The target is the tail fiber assembly protein from Aeromonas.

Target sequence: MSQLKYDESGFALESGWELCHCCDYLTGAYIGIQEQYVSIHCGLPAHAYLDPPPEHGDGEWPRRRKRDEPWSILPDLRDQTAYHIDTKEAREITEIGPLREHETLLKPSSPYDAWDGLQWVADPEAETAAALAAATATRSALLAKANQHIAVLGDAVDLGMATEAEQNTYNAWRRYRVELTRLDLTVTPIVWPEKPQ

Starting nanobody (VHH), numbered sequentially along the chain: QVQLVESGGGLVQAGGSLRLSCAASGFTSSISAMAWYRQAPGKEREWVAAILVDTDKTKYADSVKGRFTISRDNAKNTVYLQMNSLKPEDTAVYYCYVQSRRPYWGQGTQVTVSA

This is the structural model for those sequences.
């Protein structure tokens, strides 16, 4: 029951405190009873209502977006993660209501899964291609590092100026480089040679 | 911080018009209503007009009905008072009023209507 009187347009006829059923500004989800000060010649704040929300069950929650609309009861999926069926982008659900179009609660098992309308389906060819591309990039980076070490030491070795330690290090990096170039990047798991030193 | 910035007051001859503006900013809670009050020398502050933010319904004091129009800019939290057919008895300091979690008052703008 309202503590204040209002005219037919919703203007308060006296000032005072009012207990209101309040909703979130963004989602319209019910957040509870709050005291609101209402001045004469003013009205209730947006998203604050005099009539209580209806009862709701598990997995449901009341929503009201506008004064001239009734309360509604919507699915409550908040704190669950939704995944976009095309991009796999994850988001935390902060709104009440049904899942958005093109979303699922099912987590993809890999970046390469495809949505078939009901579930995620693996794509072994895409997974294999991606693994080969990643391994190729890794080998290229390791080869570049090996080439740096070999170039520096190689001048000393070629000129007959290398110490025994330098010769051993040079030989180790050249052996490592050969092992890298001989790897079969299509096998699982790839056994990467150990870096010298 | 909440700010109410009033403008548009001044001196006008009877029968003339003025348009007052009040830009509201810095609110962290929803605004329920915007209004204008006025206070003539030696008199109590009196309500002039109000507008409800969620419905845009308006209400006027009897003394200004048909002559004054309250409106607002939905995008900017700005309230206006168009004052037409001004009379010497409309002479007052006009205050912007915004109701949010609590009431907020502007500093006032002088309107003087000469005979």

All structures here are computer-generated, and every effect on binding is predicted from them rather than measured.

My guess from the prediction is that Y97E weakens binding. In the binder's CDR3, Tyr97 hydrogen-bonds to target Ser39 and rests against target Cys42, whereas glutamate hardly reaches either. A shorter, charged side chain seems a poor substitute for the ring. The starting design stays as the reference, the best so far.

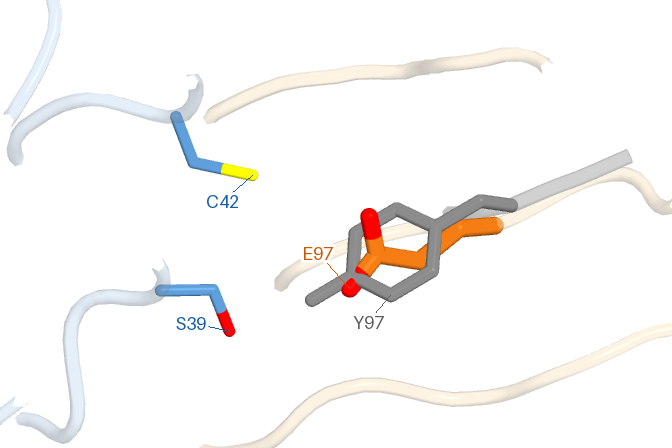
Y97E beside target Ser39 and Cys42, with the old side chain in gray, the new one in orange and target residues in blue. Dashes in these pictures mark polar contacts in a single prediction; a bond that most other predictions lack is treated as absent in the text.

With S30R, the binder is predicted to bind the target more readily. Ser30 in CDR1 lies against target Tyr25, and arginine keeps that partner. Its long chain and flat guanidinium group may cover the aromatic ring better, although no new contact appears to confirm this. S30R is carried forward into the reference.

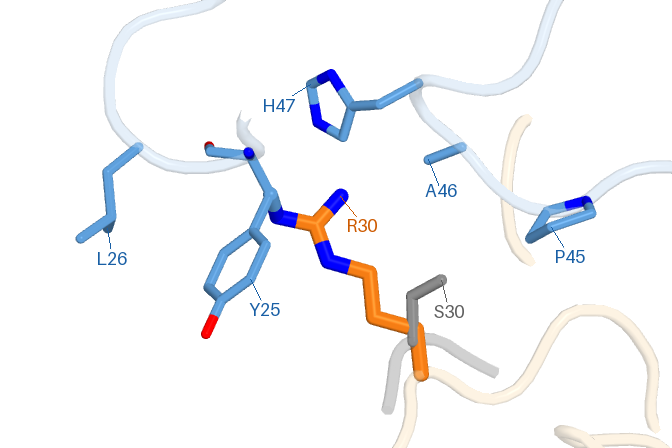
S30R with target Tyr25, Leu26, Pro45, Ala46 and His47.

Relative to the reference, R30L probably binds about the same, by the model's estimate. Leucine sits against target Tyr25 as arginine does. This suggests that the advantage over serine comes from a larger surface and does not require a positive charge. The binder keeps Arg30.

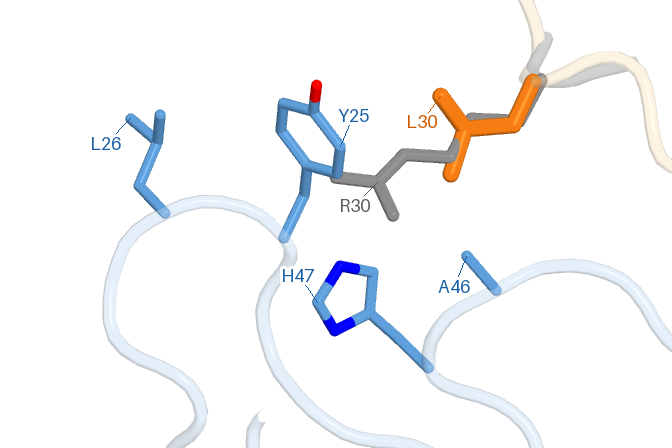
R30L with target Tyr25, Leu26, Ala46 and His47.

Versus the reference, Q99E is predicted to bind better. Gln99 in CDR3 hydrogen-bonds to target Ser39 and touches target Cys42. Glutamate retains both interactions, adds a hydrogen bond to the backbone of Ser39 and packs against that residue. A carboxylate accepts hydrogen bonds through both oxygens, which plausibly suits a site offering a hydroxyl and a backbone NH.

Elsewhere, binder Asp54 settles against target Arg67, while binder Ser32 loses its hydrogen bond to the backbone of target Gly43. Q99E joins S30R in the reference.

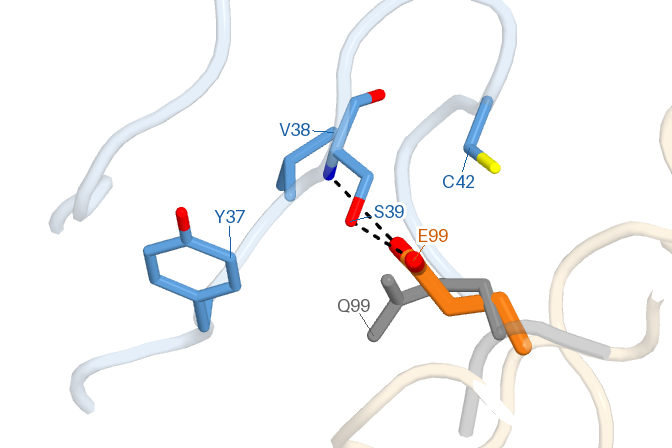
Q99E with target Tyr37, Val38, Ser39 and Cys42.

My reading of the prediction is that A50Y weakens binding greatly. Ala50 in CDR2 places its methyl group against target Phe11. The tyrosine design cannot be positioned reliably on the target, so its contacts are unknown. A likely explanation is that a phenol ring cannot fit the space that holds alanine. The change is dropped.

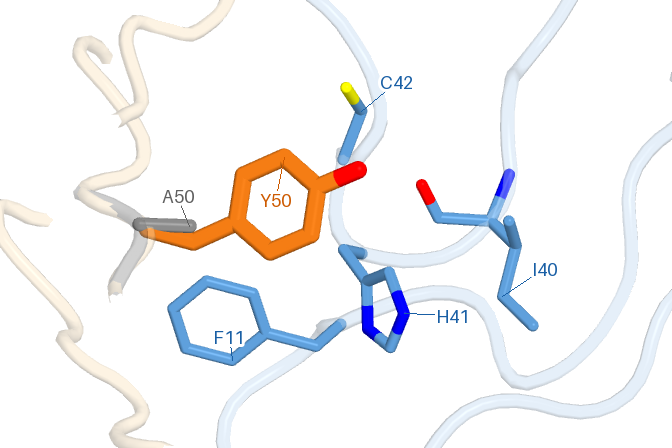
A50Y laid onto the earlier design's pose, with target Phe11, Ile40, His41 and Cys42.

With I51T, the binder is expected to bind the target much as before. Both isoleucine and threonine at this CDR2 position only graze target Phe11, so the side chain probably contributes little to the interface. Binder Lys57 gains contact with Phe11, and binder Asp54 loses its packing against target Arg67. The reference is unchanged.

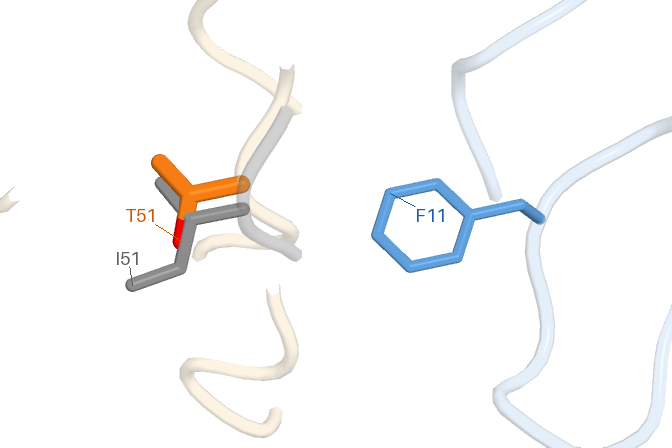
I51T with target Phe11.

Relative to the reference, S32M is predicted to bind far worse. Ser32 in CDR1 sits against target Pro45, and with methionine the model finds no dependable arrangement of the complex. I infer that the binder comes too close to this target loop to accommodate a long side chain. Serine stays.

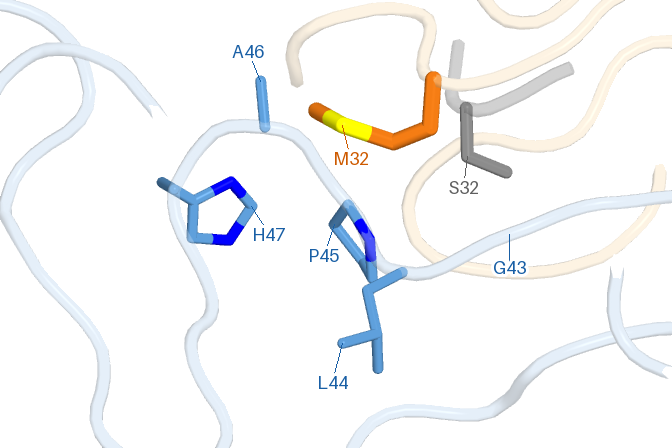
S32M with the target stretch from Gly43 to His47.

Versus the reference, L52Y binds far worse in the model. Leu52 in CDR2 nestles among target Gly10, Phe11 and Cys42, bridging two loops. No trustworthy pose emerges for the tyrosine design. Its longer, rigid ring and polar tip may not fit a nonpolar hollow that suits leucine, and the change is set aside.

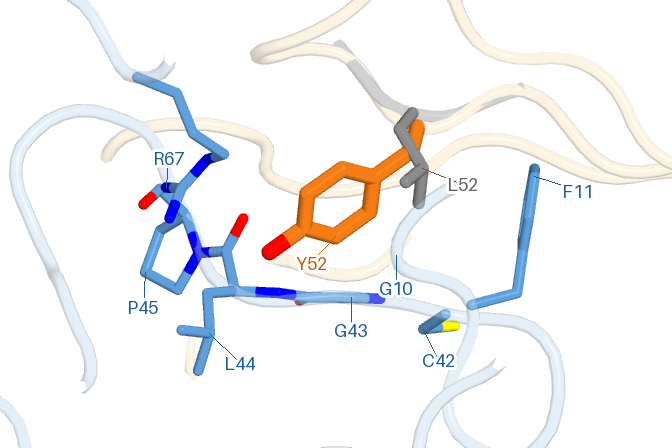
L52Y laid onto the earlier design's pose, with target residues including Gly10, Phe11 and Cys42.

My guess, going by the computed result, is that E99V weakens binding sharply. Valine still touches target Cys42, but it cannot form the hydrogen bonds that binder Glu99 makes to target Ser39 and its backbone. The surrounding contacts shift too: binder Ala50 comes away from target Phe11, and binder Leu52 from target Gly10.

Binder Lys57, Tyr97 and Pro103 gain packing against target Phe11, Ser39 and Tyr37, respectively, but this apparently cannot replace the polar anchor. The reference keeps glutamate.

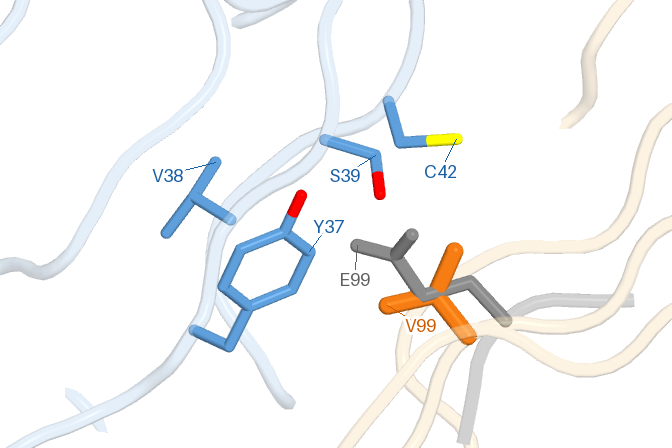
E99V with target Tyr37, Val38, Ser39 and Cys42.

Carrying D54E, the binder is predicted to bind about as it did. Asp54 in CDR2 forms a salt bridge with target Arg67 and lies against both that residue and target Ala46. Glutamate preserves all of this and adds a hydrogen bond to the Arg67 backbone, while binder Ala50 gains contact with target His41. The additions bring no clear benefit, perhaps because either acid already supplies the charge pairing. Aspartate stays.

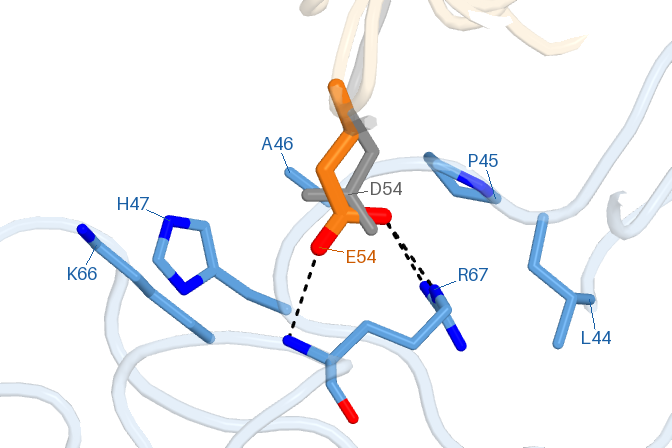
D54E with target residues including Ala46, Lys66 and Arg67.

Relative to the reference, S32N is expected to bind worse. Asparagine hydrogen-bonds to the backbone of target Gly43 but gives up serine's contact with target Pro45. Binder Glu99 also stops packing against target Ser39. The new bond seems not to repay the disturbance from a larger side chain, and the change is not kept.

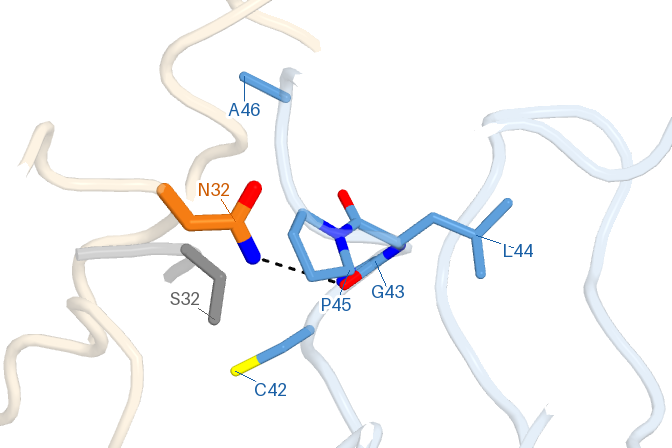
S32N with the target loop from Cys42 to Ala46.

Versus the reference, S32F is computed to bind far worse. Phenylalanine touches target Pro45 as serine does, and the losses appear in CDR3. Binder Tyr97 loses its hydrogen bond to target Ser39 and its contact with target Cys42, and binder Glu99 loses its bond to the Ser39 backbone. Bulk in CDR1 may lever the neighboring loop off the target. Serine stays, having outperformed all three larger replacements.

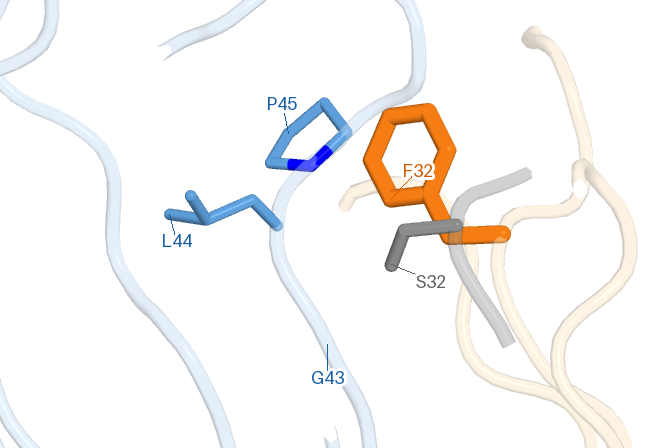
S32F with target Gly43, Leu44 and Pro45.

My reading of the model is that T58E leaves binding essentially unchanged. Thr58 in CDR2 only brushes target Phe11, and so does glutamate. Binder Lys57 picks up contact with Phe11, while binder Asp54 no longer packs against target Arg67. The added charge probably lies too far toward the edge of the interface to matter. The reference keeps threonine.

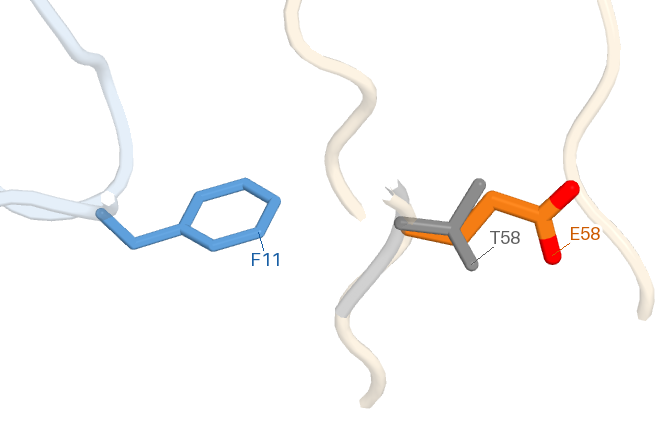
T58E with target Phe11.

With L52G, the binder is predicted to bind the target much less readily. Leucine's contacts with target Gly10, Phe11 and Cys42 shrink to a faint touch on Phe11. Binder Glu99 also loses its packing against target Ser39 and Cys42, although binder Lys57 gains contact with Phe11. Glycine likely leaves a cavity and loosens the loop. Together with the tyrosine result, this points to a site that needs a medium-sized hydrophobic side chain. Leucine stays.

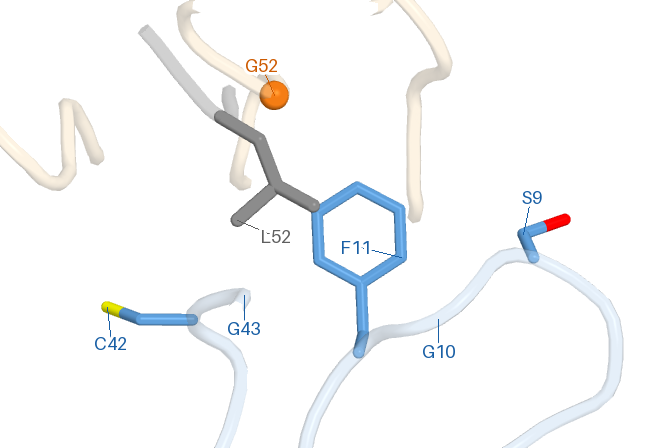
L52G with target Ser9, Gly10, Phe11, Cys42 and Gly43.

Relative to the reference, Y97F probably binds about the same, according to the prediction. Removing the hydroxyl eliminates the hydrogen bond to target Ser39, but the ring remains against target Cys42. Binder Ala50, Lys57 and Glu99 gain contacts with target His41, Phe11 and Val38, respectively, and binder Asp54 loses its packing against target Arg67. Read alongside Y97E, this suggests that the ring matters more than the hydroxyl, though the new contacts may offset a loss. The change is not carried forward.

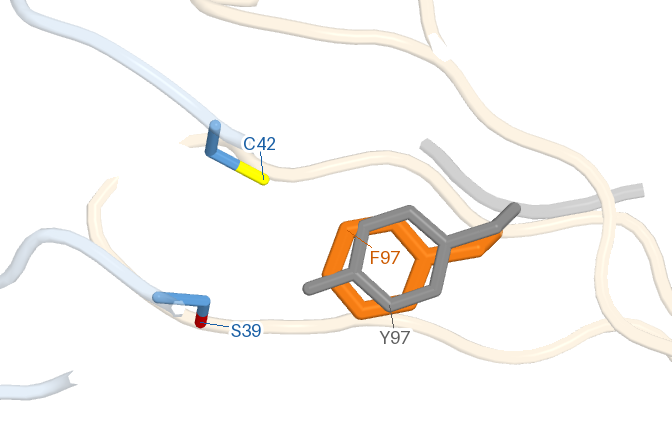
Y97F with target Ser39 and Cys42.

The best design overall is S30R+Q99E. It is predicted to bind far better than the starting nanobody, and its interface is modelled with confidence.

Final sequence: QVQLVESGGGLVQAGGSLRLSCAASGFTSRISAMAWYRQAPGKEREWVAAILVDTDKTKYADSVKGRFTISRDNAKNTVYLQMNSLKPEDTAVYYCYVESRRPYWGQGTQVTVSA

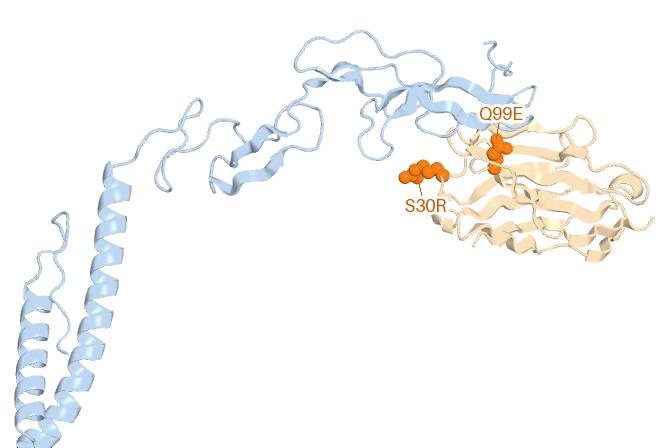
The whole final complex, with the target in pale blue, the binder in pale orange and the side chains changed by S30R+Q99E as orange spheres.

Against this target, the predictions favor a snug fit around target Phe11 and Cys42, flanked by polar anchors. In the binder's CDR3, they favor glutamate at 99 to hydrogen-bond with target Ser39 and its backbone, and an aromatic ring at 97, either tyrosine or phenylalanine, against target Cys42. In CDR2, they favor small Ala50, medium-sized hydrophobic Leu52 and either acid at 54 opposite target Arg67. In CDR1, they favor small Ser32 beside target Pro45 and a larger side chain at 30, arginine or leucine, against target Tyr25.

Binder Ala33, Trp47 and Lys57 also touch target Cys42, His41 and Ser9, respectively, and binder Lys59 forms a salt bridge with target Asp7, but these positions are untested. The changes at binder positions 51 and 58 make little predicted difference. The predictions argue against adding bulk at 32 or 50, replacing leucine at 52 with something much larger or smaller, trading the ring at 97 for an acid, or putting a nonpolar residue such as valine at 99.